# Nanobody variants against the cell division protein ZapA

Target sequence, ZapA: MIHLDCTIMGQPYRLACREGEERTLREAVSYLDGKMCALRDSGKVKGTDRIAVMAALSVAAEFLSVKSPQGPLSDMSILEVKQKLEVMHSVLDKALAPQENLY

Starting nanobody, numbered sequentially rather than by an antibody scheme: QVQLVESGGGLVQAGGSLRLSCAASGFTIGVYAMAWFRRAPGKEREFVAAILPGTGRTFYTDSVKGRFTISRDHAKNTVSLQMNSLRPEDTAVYYCAAIVLPGGIDDPDEVDYWGQGTRVTVSA

Computed backbone of the complex, before any changes:
Amino acid sequence: MIHLDCTIMGQPYRLACREGEERTLREAVSYLDGKMCALRDSGKVKGTDRIAVMAALSVAAEFLSVKSPQGPLSDMSILEVKQKLEVMHSVLDKALAPQENLY
Amino acid sequence: QVQLVESGGGLVQAGGSLRLSCAASGFTIGVYAMAWFRRAPGKEREFVAAILPGTGRTFYTDSVKGRFTISRDHAKNTVSLQMNSLRPEDTAVYYCAAIVLPGGIDDPDEVDYWGQGTRVTVSA
């Protein structure tokens, strides 16, 4: 096992990988860090936990659009991803919003 | 800071070709959906083409399918639009766009960063 020290949205992580997998892990870290920073900078998502979830959902949606069995469905895939992200963002806002009168 | 700069616009006769380029600075394009929009005289901005981050899956509005090709170059941090078989109705100002949430790629209100635009004129 090889350990990789990295930074994701300003926080340090020590990750383990098999020998020969360092490049792939570094690329994954760089991609995730870039996505999370872009979400933070966009102002569309507030809070580190929401940013992390939205980044993960965005990556999952990208992955699922590649797994589409039919090429003609690719245009519908964009609309479907947009709708799913909007729904998930709304659900996360409700679940993570401070409850009125909790304190 | 963050900047998108388009180039490659110009005057071309119908049936001709142009290649638009968009150079990004202040961010890495690989984590954004990159898109081209256009605005014809007297009209609203409309979606033309996009390339998703990661896998690079591409999408096109129906009127340009088969004629336009979007591509990206991670090393140069650029996105390009190859426009073939141009028609007078393709005349517009073309805008490069970066979108962090790919689900908003066809909606100009969801664009995070815009370029200044490059004019394409297709003469009959």
């Amino acid at each position: 096992m090889i350990h990789l020290d990295c930074t994701i949205m300003g926080q340090p992580y020590r990750l383990a990988c098999r020998e020969g997998e360092e490049r792939t892990l570094r690329e994954a870290v760089s991609y995730l860090d870039g996505k999370m920073c872009a979400l933070r900078d966009s102002g569309k998502v507030k809070g580190t936990d929401r940013i992390a979830v939205m980044a993960a959902l965005s990556v999952a949606a990208e992955f699922l659009s590649v797994k589409s069995p039919q090429g003609p469905l690719s245009d519908m895939s964009i609309l479907e991803v947009k709708q799913k992200l909007e729904v998930m963002h709304s659900v996360l806002d409700k679940a993570l919003a401070p409850q009125e009168n909790l304190y | 800071q963050v900047q998108l700069v388009e180039s490659g616009g110009g005057l071309v006769q119908a049936g001709g070709s142009l290649r638009l380029s968009c150079a990004a600075s202040g961010f890495t394009i690989g984590v954004y959906a990159m898109a081209w929009f256009r605005r014809a005289p007297g009209k609203e901005r409309e979606f033309v083409a996009a390339i998703l981050p990661g896998t690079g899956r591409t999408f096109y509005t129906d009127s340009v399918k088969g004629r336009f090709t979007i591509s990206r170059d991670h090393a140069k941090n650029t996105v390009s639009l190859q426009m073939n078989s141009l028609r007078p109705e393709d005349t517009a100002v073309y805008y490069c766009a970066a979108i962090v949430l790919p689900g908003g790629i066809d909606d100009p209100d969801e664009v995070d960063y815009w370029g200044q635009g490059t004019r394409v004129t297709v003469s009959a």

All structures here, and all judgments of whether a mutation strengthens, weakens or preserves binding, are computed rather than measured.

## 1. Asp112 to Trp

The starting design is the first baseline. In its CDR3 loop, Asp112 forms a salt bridge with target Lys44, and this variant substitutes Trp. Predicted status: affinity diminished versus the baseline.

The model finds no reliable binding pose, so new contacts cannot be assigned. A bulky, neutral ring cannot replace a charge pair, which probably explains the loss. Asp112 stays.

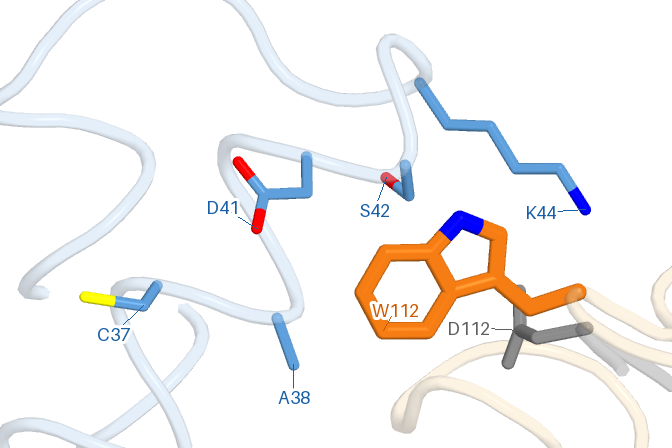
Binder Asp112 (gray) to Trp (orange), with target residues including Asp41, Ser42 and Lys44 in blue. Each close-up shows one of several predicted models, with close polar atoms joined by dashes; the text follows the consensus of the predictions, so the two can differ.

## 2. Val31 to Thr

Binder Val31, in CDR1, rests against target Tyr31, Gly34 and Lys35 and makes a backbone hydrogen bond to that lysine. After mutation to Thr, the binder is predicted to hold the target more loosely than the baseline does.

Its placement becomes uncertain. Thr nearly matches Val in shape but trades a methyl for a hydroxyl, suggesting that this helical patch prefers a nonpolar partner. Val31 is kept.

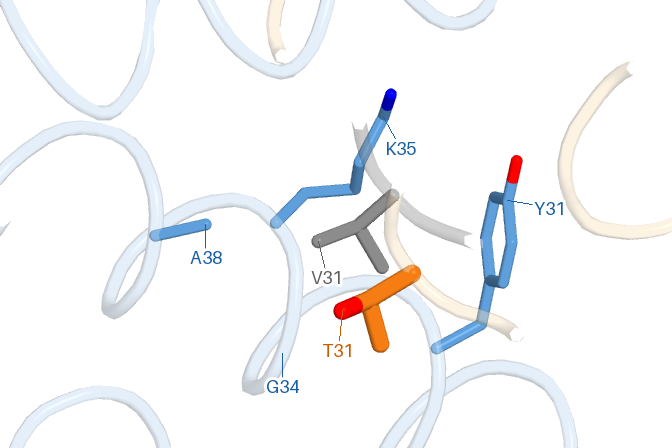
Binder Val31 to Thr, beside target Tyr31, Gly34, Lys35 and Ala38.

## 3. Gly104 to Trp

Binder Gly104, in CDR3, only grazes target Lys82. The mutation to Trp compromises predicted affinity relative to the baseline.

No dependable pose emerges. The loop may lack room for a large side chain, or need a backbone shape that glycine adopts most easily. Gly104 remains.

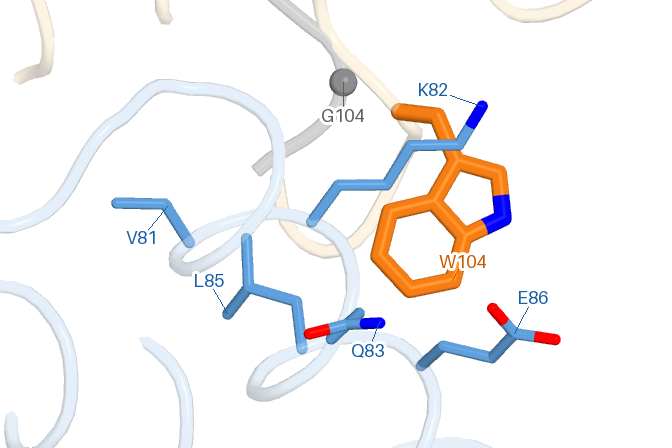
Binder Gly104 to Trp, near target Val81, Lys82, Leu85 and Glu86.

## 4. Asp107 to Asn

Binder Asp107, in CDR3, forms a salt bridge with target Lys82. Asn has a similar shape without the charge. Predicted affinity is retained at about the baseline level.

Asn107 makes no consistent target contact, and binder Arg57 loses its packing against target Ser74. The bridge seems dispensable here, perhaps because binder Asp106 also pairs with that lysine. The baseline keeps Asp107.

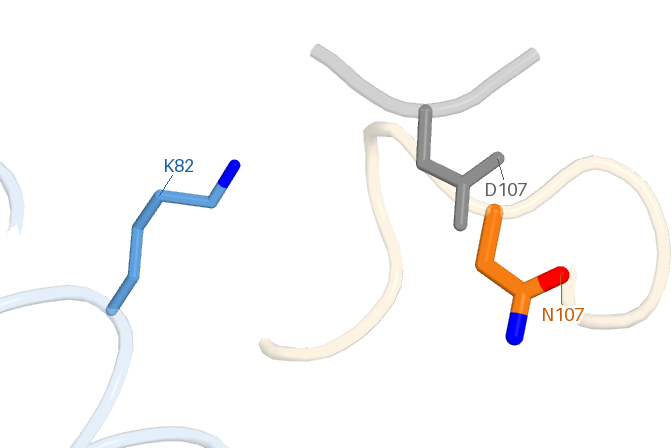
Binder Asp107 to Asn, with target Lys82.

## 5. Asp112 to His

Binder Asp112, the CDR3 salt-bridge partner of target Lys44, now becomes His. The modelled grip on the target is looser than the baseline's.

The complex cannot be placed with confidence. His and Trp differ in size, but both remove the negative charge, which points to the charge pair as the useful feature. Asp112 stays.

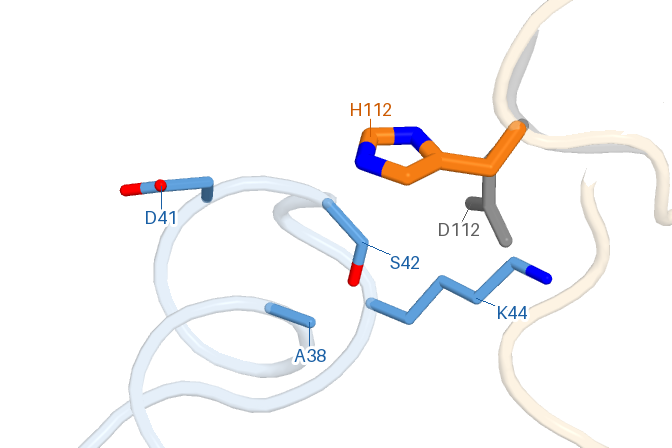
Binder Asp112 to His in superimposed models, near target Asp41, Ser42 and Lys44.

## 6. Asp107 to Glu

Glu lengthens the binder's acidic side chain at CDR3 position 107, where Asp pairs with target Lys82. The mutation spares predicted affinity, leaving it close to the baseline's.

Glu107 keeps the salt bridge and also packs against the lysine, while binder Arg57 again loses contact with target Ser74. With Asp, Asn and Glu faring alike, neither charge nor reach appears decisive here. The baseline is unchanged.

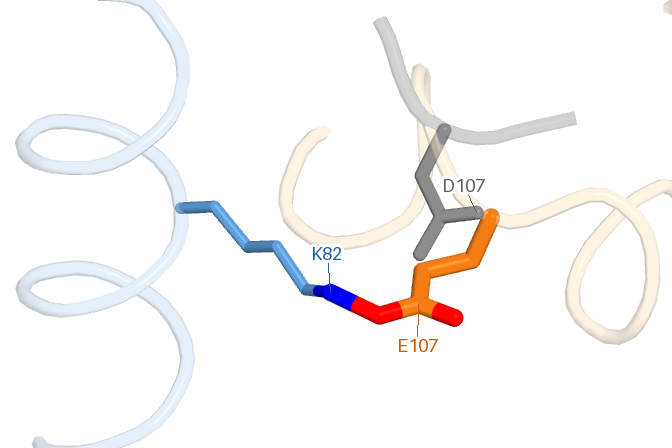
Binder Asp107 to Glu, with target Lys82.

## 7. Val31 to Leu

Leu replaces binder Val31, which sits against target Tyr31, Gly34 and Lys35. Predicted status: affinity diminished versus the baseline.

There is no trustworthy pose to inspect. Leu is nonpolar but longer and branched differently, so together with Thr it suggests that both shape and polarity matter. Val31 is kept.

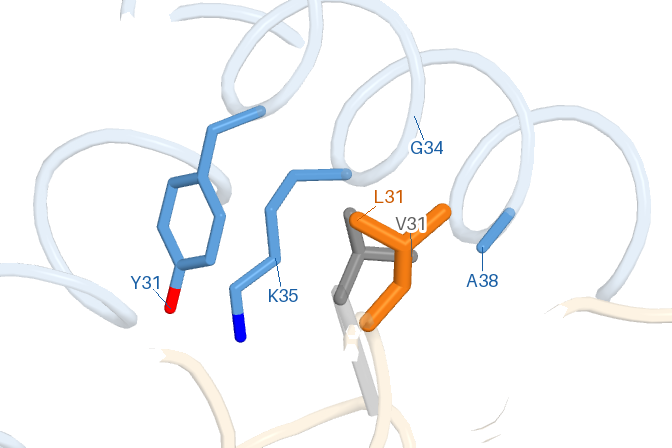
Binder Val31 to Leu, beside target Tyr31, Gly34 and Lys35.

## 8. Gly104 to Lys

Binder Gly104 lies at the fringe of contact with target Lys82. After mutation to Lys, the binder is expected to hold on more loosely than the baseline does.

The binding geometry is unresolved. Repulsion between the lysines could contribute, but neutral Trp also does worse, so crowding or a need for glycine's flexibility better fits both results. Gly104 remains.

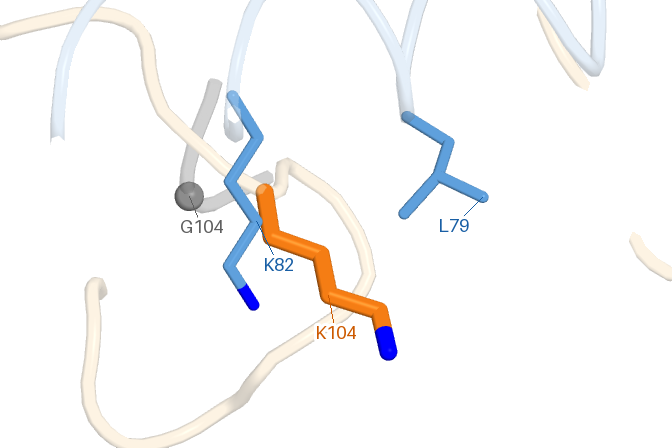
Binder Gly104 to Lys in superimposed models, near target Leu79 and Lys82.

## 9. Gly103 to Phe

Binder Gly103, in CDR3, lightly brushes target Ile78, Val81, Lys82 and Leu85. The mutation to Phe boosts predicted affinity over the baseline.

The ring packs against target Met54, Leu57, Ala61 and Val81. Binder Pro102 gains contact with target Ser58, and binder Arg57 gains target Val66 while losing Ser74. Binder Gly54 loses its backbone hydrogen bond to target Tyr31. Phe probably fills a hydrophobic hollow that glycine leaves empty, shielding enough nonpolar surface from water to outweigh those losses. Phe103 joins the baseline.

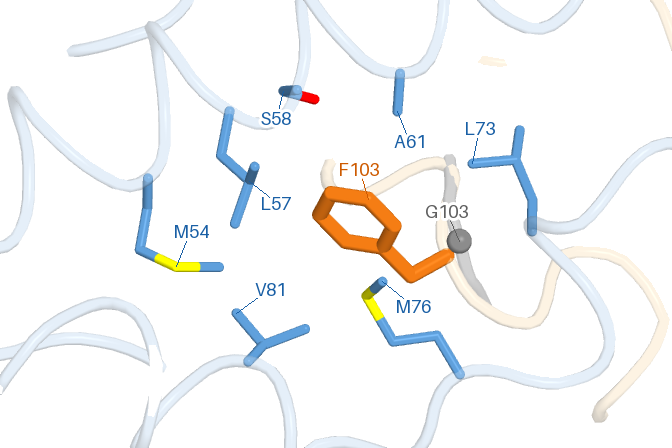
Binder Gly103 to Phe in superimposed models, among target Met54, Leu57, Ala61 and Val81.

## 10. Val31 to Thr, with Phe103

In the new baseline, binder Val31 still contacts target Tyr31, Gly34 and Lys35. With Thr in its place, predicted affinity is greatly diminished.

No convincing pose results. The added CDR3 packing apparently cannot compensate for a polar group at this CDR1 contact. Val31 stays.

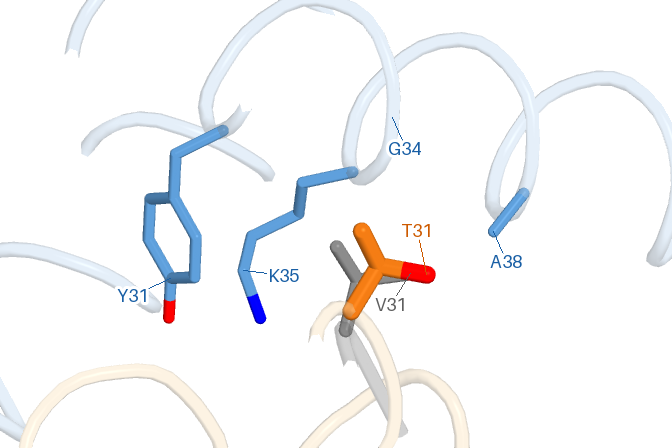
Binder Val31 to Thr, near target Tyr31, Gly34 and Lys35.

## 11. Pro53 to Val

Binder Pro53, in CDR2, lies against target Tyr31 and Glu62. After mutation to Val, the computed hold on the target is looser than the baseline's.

The new contacts are uncertain. Both residues are small and nonpolar, so proline's ring may matter by keeping the loop in a suitable shape. Pro53 is kept.

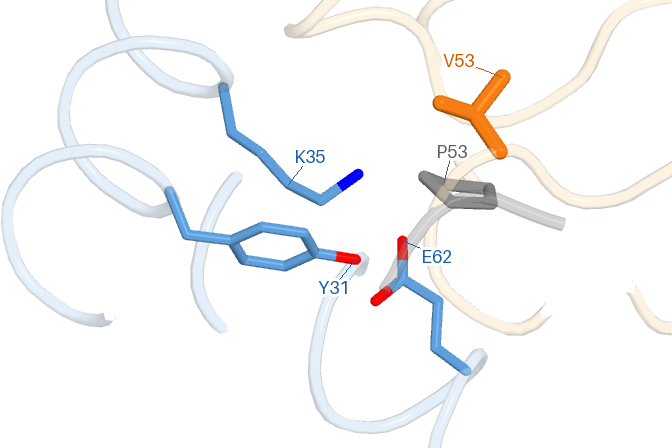
Binder Pro53 to Val, with target Tyr31, Lys35 and Glu62.

## 12. Val31 to Arg

Arg replaces binder Val31 against target Tyr31, Gly34 and Lys35. The mutation severely compromises predicted affinity relative to the baseline.

The model cannot settle on a pose. Arg is long and charged where Thr and Leu already suggest a need for compact, nonpolar packing, and target Lys35 may also repel it. Val31 remains.

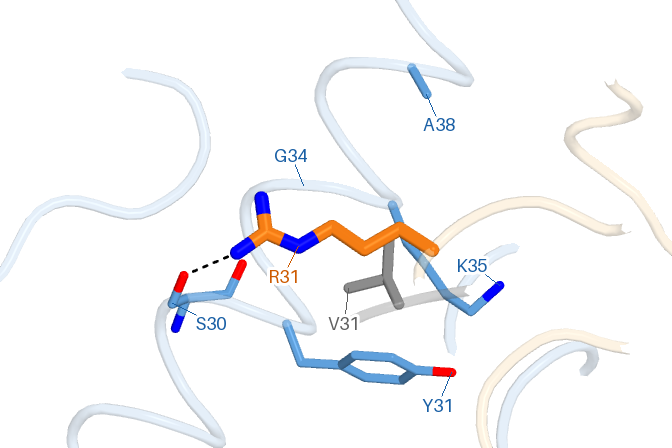
Binder Val31 to Arg, beside target Ser30, Tyr31, Gly34 and Lys35.

## 13. Arg57 to Asn

Binder Arg57, in CDR2, hydrogen-bonds to the backbone of target Ser65 and packs against target Ser65 and Val66. Predicted status of the change to Asn: affinity improved over the baseline.

Asn57 preserves the hydrogen bond and the Val66 contact. The pose shifts, and binder Pro53 loses its packing against target Tyr31. The contacts alone do not explain the gain, though a shorter side chain may give up less freedom to make the same bond. Asn57 is carried forward with Phe103.

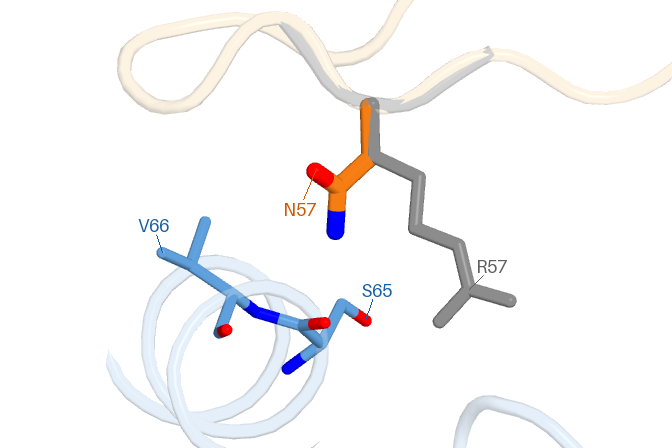
Binder Arg57 to Asn in superimposed models, with target Ser65 and Val66.

## 14. Val31 to Thr, with Asn57 and Phe103

In the shifted pose, binder Val31 still meets target Tyr31, Gly34 and Lys35. After mutation to Thr, the binder is predicted to hold on far more loosely than the baseline does.

Again there is no reliable pose. The repeated result suggests a local cost of burying a hydroxyl, which persists despite changes in the other loops. Val31 stays.

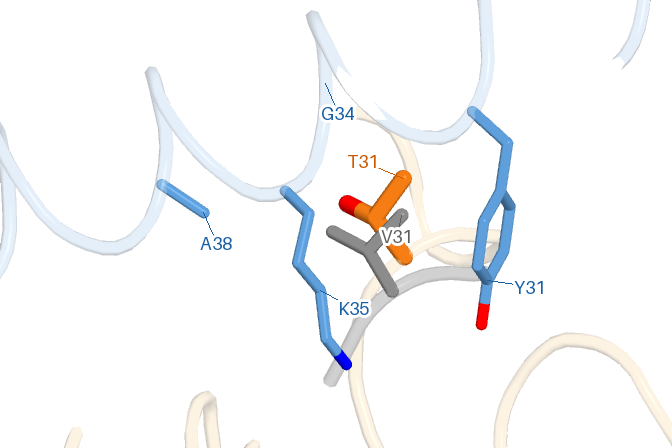
Binder Val31 to Thr, with target Tyr31, Gly34, Lys35 and Ala38.

## 15. Tyr32 to Lys

Binder Tyr32, in CDR1, leans on target Ala38. The mutation to Lys sharply compromises predicted affinity compared with the baseline.

The binder's position is left in doubt. A broad aromatic ring probably covers the small, nonpolar alanine better than a flexible, charged chain can. Tyr32 is kept.

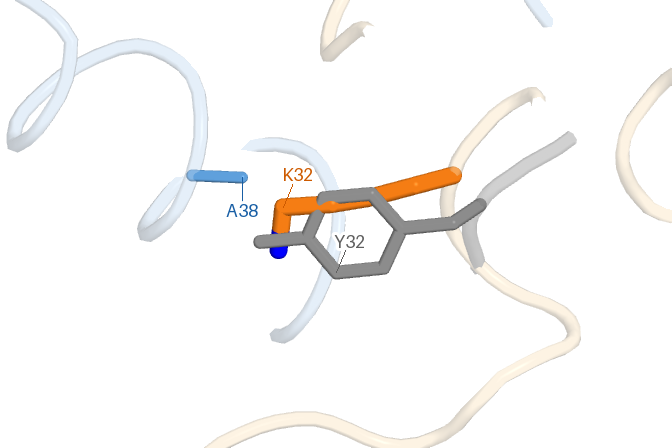
Binder Tyr32 to Lys, with target Ala38.

## 16. Gly54 to Leu

Binder Gly54, in CDR2, now makes only glancing contact with target Tyr31. With Leu in its place, predicted affinity improves over the baseline.

Leu54 packs against target Tyr31 and Val59 and makes a backbone hydrogen bond to target Glu62. That glutamate also gains packing from binder Leu52 and both backbone and side-chain hydrogen bonding with binder Thr55. Leu probably covers an open nonpolar patch and helps seat the surrounding loop against the helix. Leu54 joins the baseline.

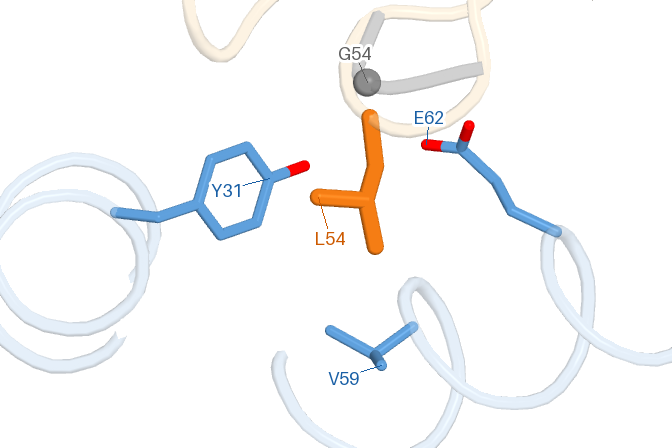
Binder Gly54 to Leu, with target Tyr31, Val59 and Glu62.

## What ZapA wants from a binder

The best design combines Gly54 to Leu, Arg57 to Asn and Gly103 to Phe. It is predicted to bind far better than the start, with moderate confidence in the modelled interface.

Final sequence: QVQLVESGGGLVQAGGSLRLSCAASGFTIGVYAMAWFRRAPGKEREFVAAILPLTGNTFYTDSVKGRFTISRDHAKNTVSLQMNSLRPEDTAVYYCAAIVLPFGIDDPDEVDYWGQGTRVTVSA

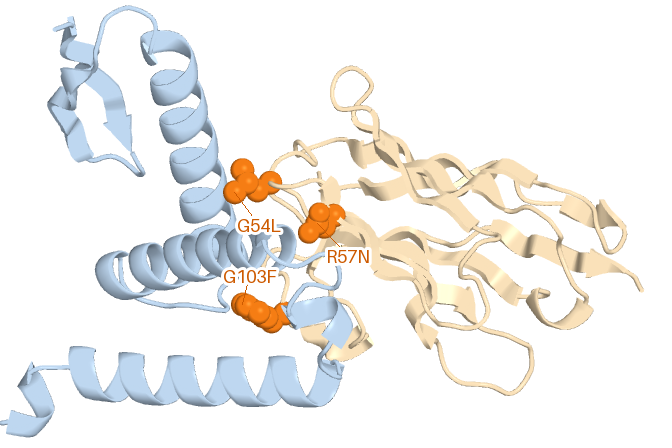
The final complex, with ZapA pale blue, the binder pale orange and the side chains that differ from the start as orange spheres.

The predictions favor hydrophobic side chains that reach nonpolar patches on ZapA's helices. In the final model, binder Phe103 meets target Ala61, Val81 and Leu85, while binder Leu54 covers target Tyr31 and Val59. Binder Val100 and Leu101 add packing around target Leu39, though neither is varied here.

Elsewhere on the binder, they favor compact, nonpolar Val31, aromatic Tyr32, rigid Pro53 and a short hydrogen-bonding Asn57 beside target Ser65. Acidic Asp112 is preferred opposite target Lys44, which also pairs with binder Glu110. The charge at binder position 107 appears less important, at least in the starting design.

The predictions argue against polar or longer side chains at binder position 31, Lys at 32, Val at 53 and rings in place of the acid at 112. They also discourage treating every glycine as a gap to fill: binder positions 54 and 103 reward hydrophobic bulk, whereas position 104 does better with Gly than with Trp or Lys.